The target is ejaculatory bulb-specific protein 3-like, from Tenthredinoidea.

Target sequence: MKWYSASILIALIAAVVADQKTYTDKWDNLDVTPIFRNSRLFLNYKECILGKRVTGCPQEAVELKRVIPEALSTRCAKCSDKQKDKMKDILEKICAEQPESFKEFLDRFDPTGEHRVAYEDKFGKLKGNC

Starting minibinder: PSPLEEFMEAMFSFLQNFALENGGPAQNADGDEAQELFEDMLEFFFEQMERLQREEERRRRRQ

A model of the two together, with the target as the first chain:
Amino acid sequence: MKWYSASILIALIAAVVADQKTYTDKWDNLDVTPIFRNSRLFLNYKECILGKRVTGCPQEAVELKRVIPEALSTRCAKCSDKQKDKMKDILEKICAEQPESFKEFLDRFDPTGEHRVAYEDKFGKLKGNC
Amino acid sequence: PSPLEEFMEAMFSFLQNFALENGGPAQNADGDEAQELFEDMLEFFFEQMERLQREEERRRRRQ
């Protein structure tokens, strides 16, 4: 009953390890600082990611909108370490500089608040005005 | 392809889609705002291209 063998368990572990592709790194080198300095750029990216605008959307915003629900539900299992660090830096910057927009993102992607609670239980409260 | 080449392709795709969707930068329902967004997006893309070019040059000098 129990010990169906280490070989079955090892095969399952190997299958999970073999499926460790990360999200695309195409945008990993994008510098987001100019977006935060220009309210017109920030609003365009925000509305594209939220789904409030569907025209004039850059590819990185379209891709981010598509992957955010999976990233939240899997606790970023497919994120590289670089992507996790970048996500944290961006979230803290939004929280500090655009707290109303941070709430809009939460309402769209984390309406129950469960993902934020889980994050803060493990890593402490997000720094900033949120 | 290099990170610069991938970014340039994405920039050209954005420009083409923006022109097709709006009949040109000045042709959308909000006219002046769409033109200003287009200009700001172009400036953003150009700044990214310059930054990526400098990073590529610096990487080659270390080799």
């Amino acid at each position: 009953m129990k010990w169906y063998s280490a070989s079955i368990l090892i095969a399952l572990i190997a299958a999970v390890v073999a499926d460790q592709k990360t999200y695309t790194d195409k945008w990993d080198n994008l510098d987001v600082t100019p977006i935060f300095r220009n309210s017109r750029l920030f609003l365009n990216y925000k509305e594209c990611i939220l789904g409030k605008r569907v025209t004039g959307c850059p590819q990185e915003a379209v891709e981010l909108k598509r992957v955010i629900p999976e990233a939240l539900s899997t606790r970023c299992a497919k994120c590289s370490d670089k992507q996790k660090d970048k996500m944290k830096d961006i979230l803290e910057k939004i929280c500090a500089e655009q707290p109303e927009s941070f709430k809009e993102f939460l309402d769209r992607f984390d309406p129950t608040g469960e993902h934020r609670v889980a994050y803060e239980d493990k890593f402490g409260k997000l720094k900033g005005n949120c | 392809p290099s990170p610069l080449e991938e970014f340039m392709e994405a920039m050209f795709s954005f420009l083409q889609n923006f022109a097709l969707e709006n009949g040109g930068p000045a042709q959308n329902a909000d006219g002046d705002e769409a033109q200003e967004l287009f200009e700001d997006m172009l400036e953003f893309f150009f700044e990214q291209m310059e930054r990526l070019q400098r990073e590529e040059e610096r990487r080659r000098r270390r080799q």

All structures and binding effects described here are computed predictions, not measurements.

Trial 1 makes E36L, F44I and E47F in the binder's second helix. Glu36 forms a salt bridge with target Arg40, Phe44 sits against target Leu30, Pro34, Ile35 and Leu41, and Glu47 grazes target Pro34. Judged against the starting design, the mutations confer diminished predicted binding. No reliable pose emerges; isoleucine may fill that hydrophobic patch poorly, though the changes cannot be separated.

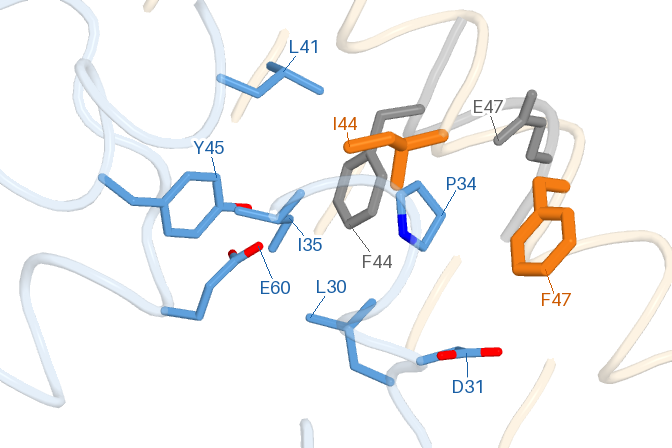
F44I and E47F near target Leu30, Pro34, Ile35 and Leu41, with old side chains gray, new ones orange and target residues blue. Dashes in these pictures mark polar contacts in a single prediction; the discussion ignores those that don't recur across predictions.

Trial 2 combines E33W, at a position without steady contact, with L37Q, where leucine rests on target Arg40 and Asn44. The pair is predicted to be detrimental to binding. The pose becomes uncertain, perhaps because glutamine replaces useful nonpolar packing.

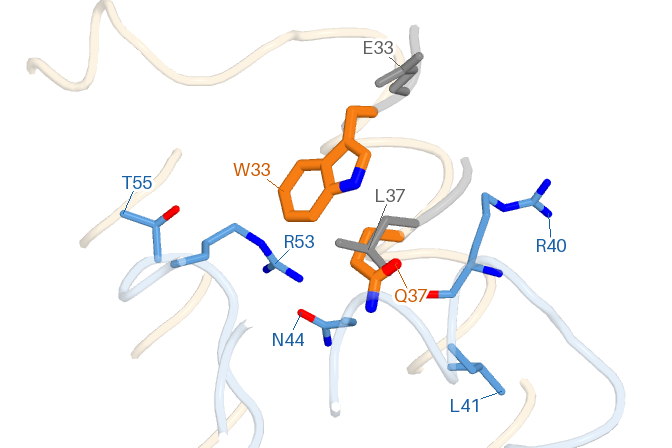
L37Q and E33W near target Arg40, Leu41 and Asn44.

Trial 3 brings F14L, E33K and D40Y. Binder Phe14 covers target Gly56, Cys57 and Pro58, while Glu33 is free. Binder Asp40 hydrogen-bonds to target Asn38, pairs with Arg40 and touches Leu41. The mutations leave the modelled hold looser, with no dependable pose. Removing two acids and adding a lysine near the target's arginine is a plausible cause.

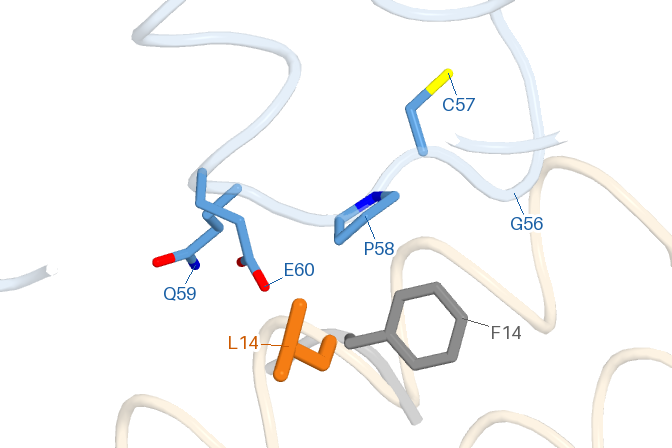
F14L laid onto the earlier pose, beside target Gly56, Cys57 and Pro58.

Trial 4 tries F14E, changing the ring over the target's Gly56–Pro58 loop, and F45H, where phenylalanine brushes target Glu60. Together they confer improved predicted binding and give a new running best. Binder His45 hydrogen-bonds to Glu60, and Glu14 lies against target Pro58 and Gln59, bonding to the latter's backbone. These polar contacts apparently outweigh placing Glu14 near the like charge of Glu60.

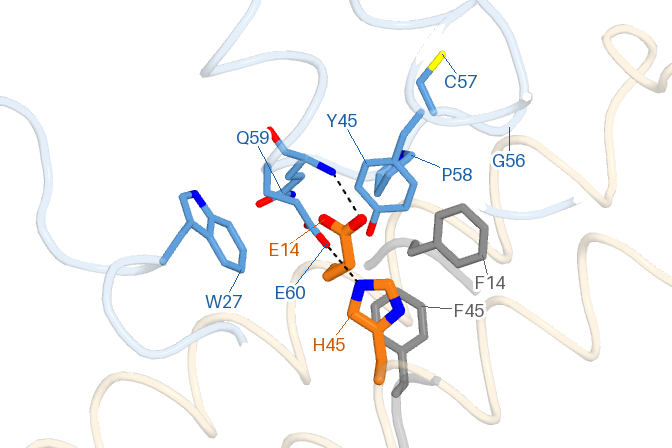
F14E and F45H near target Pro58, Gln59 and Glu60.

Trial 5 pairs N17Q with E36A. Binder Asn17 skims target Gln59, and Glu36 still bridges to target Arg40. The pair is predicted to be neutral and is not kept. Gln17 finds no steady partner, but Ala36 retains packing on Arg40, which binder Glu33 now also touches. That salt bridge seems dispensable.

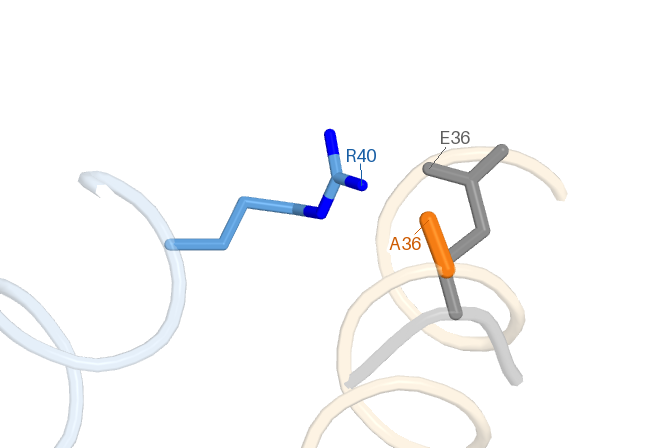
E36A beside target Arg40.

Trial 6 makes N17Y, N28D and F44Y, changing the binder's marginal Asn17, its free loop residue Asn28 and the ring on the hydrophobic patch. The computed hold stays about as it was, and the running best stands. Tyr17 barely reaches the target, and Asp28 has no steady contact. Tyr44 keeps target Pro34, Ile35 and Leu41, trading Leu30 for a hydrogen bond to the Asp31 backbone, so another aromatic appears acceptable here.

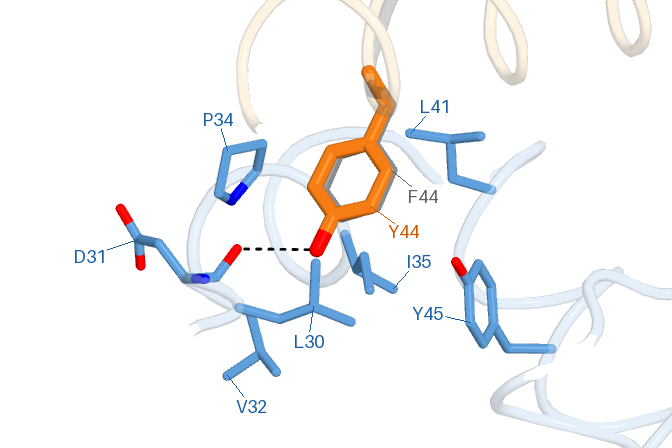
F44Y among target Leu30, Asp31, Pro34, Ile35 and Leu41.

Trial 7 introduces L4F and F7Q in the first helix, where Leu4 has no regular partner and Phe7 leans on target Leu30. Against the running best, they confer improved predicted binding and are carried forward. Phe4 makes no steady contact here, while Gln7 packs against target Lys26 and Asn29 and hydrogen-bonds to Asn29. An amide may suit this polar edge better than a ring.

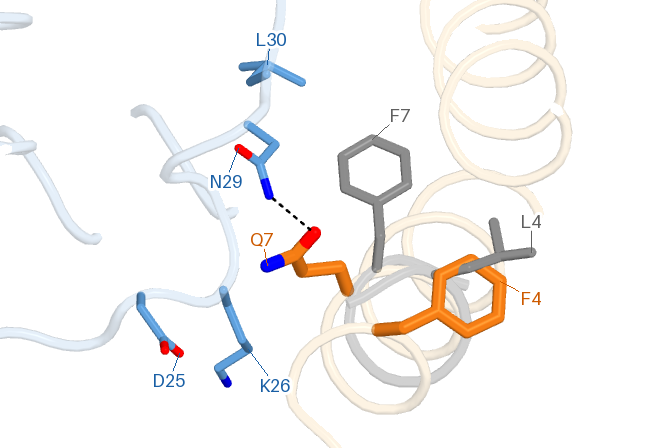
F7Q and L4F near target Lys26, Asn29 and Leu30.

Trial 8 tests Q7V and E36D, at the binder residues bonded to target Asn29 and Arg40, respectively. They are predicted to be neutral and are dropped. Val7 keeps only Lys26, and Asp36 touches Arg40 without a salt bridge. Binder Glu6 is no longer close to target Asp25, and that relief from repulsion may offset the losses.

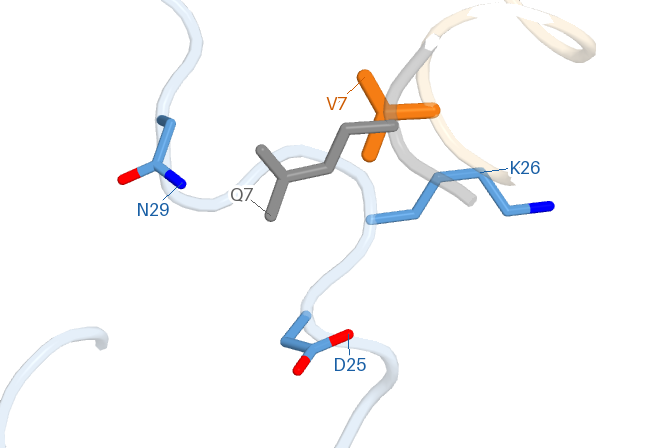
Q7V near target Asp25, Lys26 and Asn29.

Trial 9 makes F12Q and D30E, at binder positions with no lasting target contact. The modelled hold is about unchanged, and neither is kept. The new side chains also stay off the interface, which probably explains the indifference.

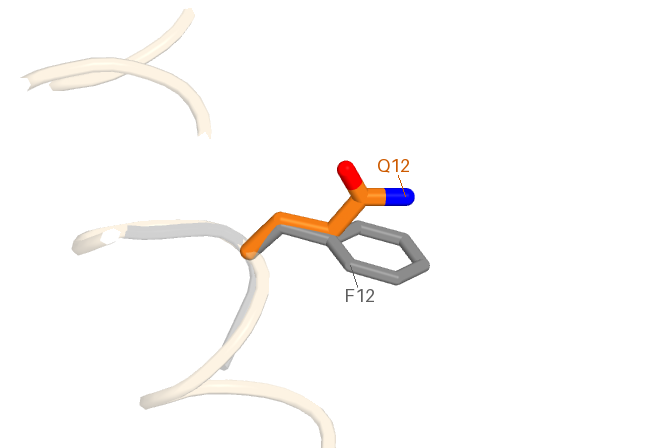
F12Q, with no target residue close enough to draw.

Trial 10 combines E21D, D40V and F44Q. Binder Glu21 only grazes target Gly56, Asp40 engages target Asn38 and Arg40, and Phe44 covers the hydrophobic patch. The set confers greatly diminished predicted binding. No credible pose remains, probably because valine cannot make the acid's bonds and glutamine poorly matches a nonpolar surface.

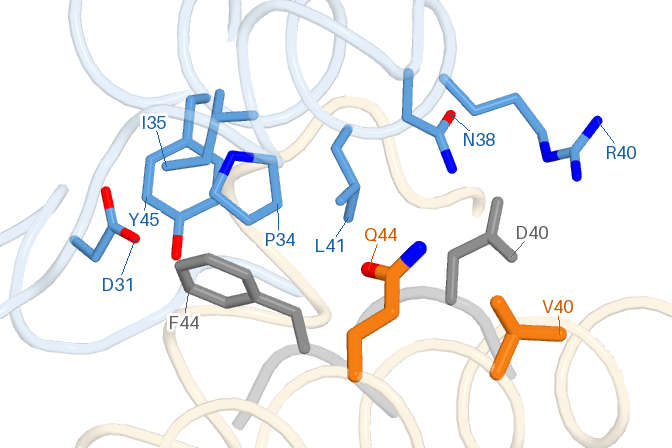
F44Q and D40V laid onto the earlier pose, near target Pro34, Ile35, Asn38, Arg40 and Leu41.

Trial 11 brings L15K, F18L and E36A. Binder Leu15 is free, Phe18 rests on target Pro58, and Glu36 pairs with target Arg40. The combination is predicted to be beneficial and becomes the running best. Ala36 still touches Arg40, while Lys15 and Leu18 have no steady partners. Elsewhere, binder Pro3 gains target Lys26, Glu6 forms a salt bridge with it, and Phe4 reaches target Leu30, while Glu14 loses its Pro58 packing and Gln59 hydrogen bond. The gain may come from the first helix settling differently.

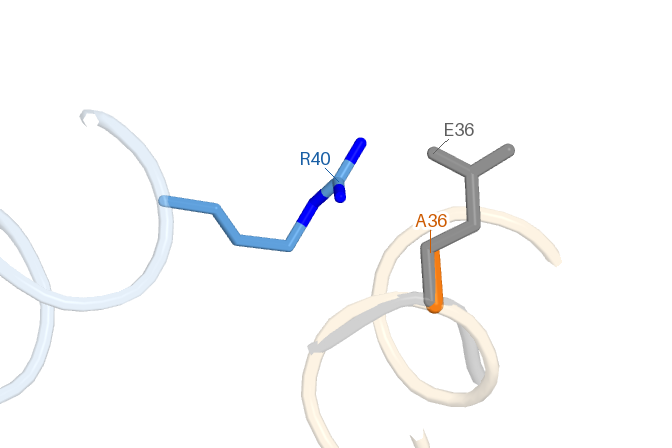
E36A next to target Arg40.

Trial 12 tries N22Q and E55L, where neither original residue steadily touches the target. They leave the predicted hold much looser. Neither replacement makes steady contact, yet the pose shifts. Binder Phe4 loses target Leu30, and Gln7 loses the contacts it has by now made with target Pro58 and the Gln59 backbone. Local contacts do not explain the shift.

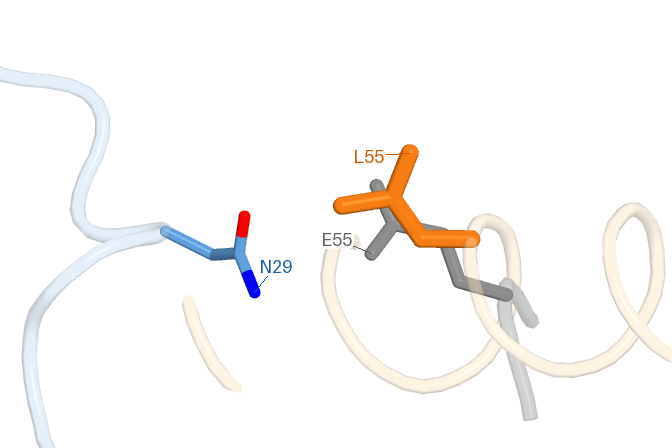
E55L near target Asn29.

Trial 13 makes M8K, F12Q and F46Q, replacing three hydrophobic binder residues that lie off the interface. Judged against the running best, they confer diminished predicted binding. The replacements also lack steady contacts, although binder Gln48 gains target Leu30. Since F12Q was tolerated earlier, Met8 or Phe46 may help support the binder's own fold.

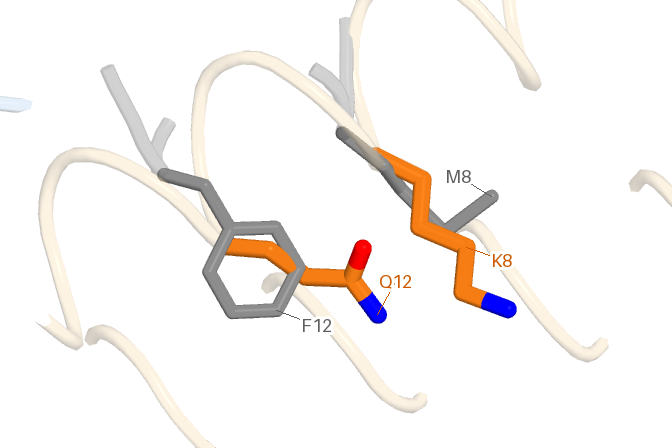
M8K and F12Q, with no target residue within drawing range.

Trial 14 combines A10I, G31A and E55L. Binder Ala10 just reaches target Gln59, while Gly31 and Glu55 have no steady partners. The set is predicted to be beneficial and is carried forward. Ile10 packs against Gln59 and Leu55 against target Asn29, while binder Met41, His45 and Arg51 gain packing on target Tyr45, Glu60 and Asp31, respectively. Ala31 stays clear but may steady its helix. E55L also appeared in trial 12, so its effect seems to depend on the accompanying mutations.

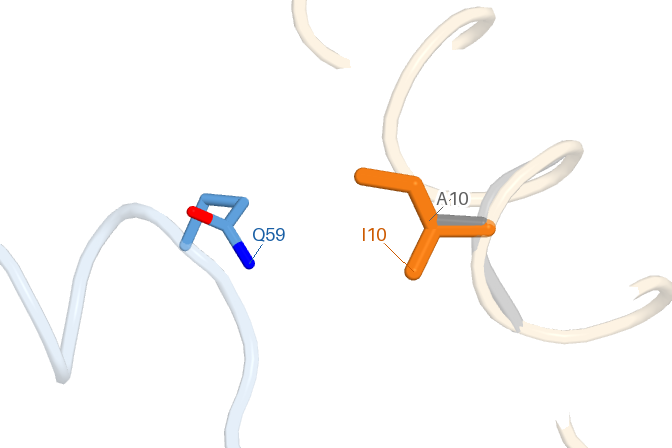
A10I beside target Gln59.

Trial 15 makes A36R, L37R and L55V. Binder Ala36 and Leu37 both lie against target Arg40, Leu37 also meets Asn44, and Leu55 touches target Asn29. The modelled hold becomes much looser, without a trustworthy pose. Two new arginines beside the target's own probably create repulsion and crowding.

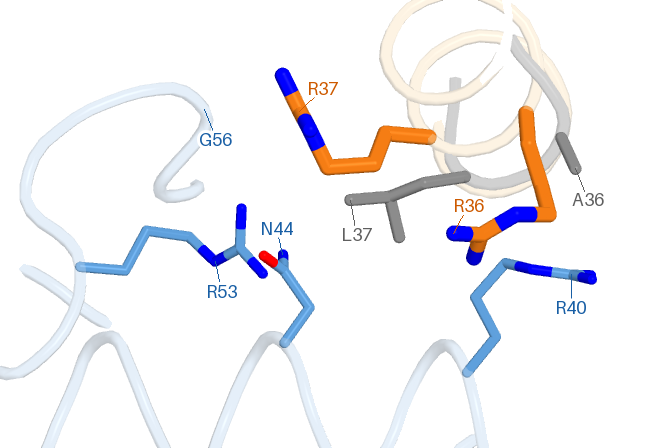
L37R and A36R laid onto the earlier pose, near target Arg40 and Asn44.

Trial 16 tests F4L and E33A. By now binder Phe4 rests on target Trp27 and Leu30, and Glu33 forms a salt bridge with target Arg40. The pair confers greatly diminished predicted binding. No convincing pose survives, suggesting that one or both of these initially idle positions now matter.

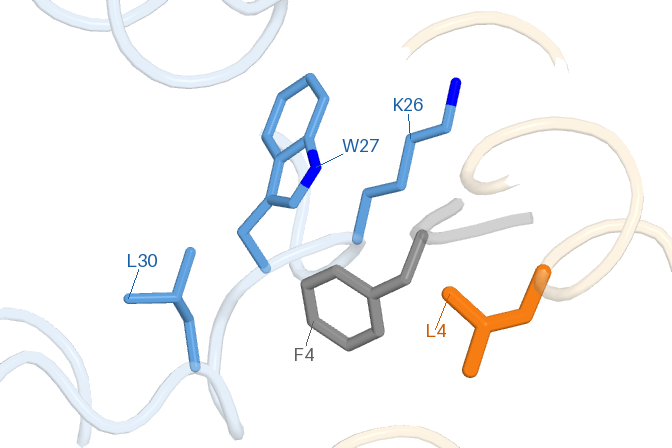
F4L laid onto the earlier pose, near target Lys26, Trp27 and Leu30.

The overall best is the design from trial 14, with a confidently modelled interface and far better predicted binding than the start. It carries L4F, F7Q, A10I, F14E, L15K, F18L, G31A, E36A, F45H and E55L.

Final sequence: PSPFEEQMEIMFSEKQNLALENGGPAQNADADEAQALFEDMLEFHFEQMERLQRLEERRRRRQ

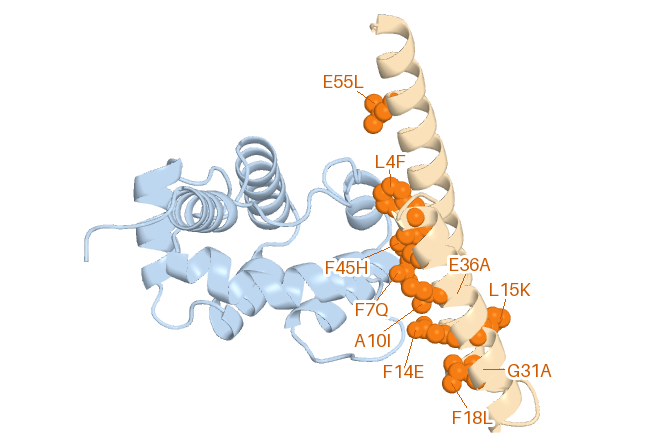
The final complex, target pale blue and binder pale orange, with side chains that differ from the start as orange spheres.

For this target, the predictions favor an aromatic at binder position 44 over target Leu30, Pro34, Ile35 and Leu41, flanked by nonpolar Leu37 and Met41. They favor acids at binder positions 33 and 40 around target Arg40, while alanine suffices at 36. On the first helix, the preferred arrangement has Phe4 against target Trp27 and Leu30, with Gln7 and Ile10 at target Gln59. Along the second, binder His45 hydrogen-bonds to target Glu60, and Gln48 and Arg51 to the backbone of target Asp31 and Asn29.

Because the mutations came in groups, individual assignments remain inferences. The predictions argue against positive charge near target Arg40, against losing the binder's acid at 40 or ring at 44, and against stripping several hydrophobic residues from the binder merely because they do not touch the target.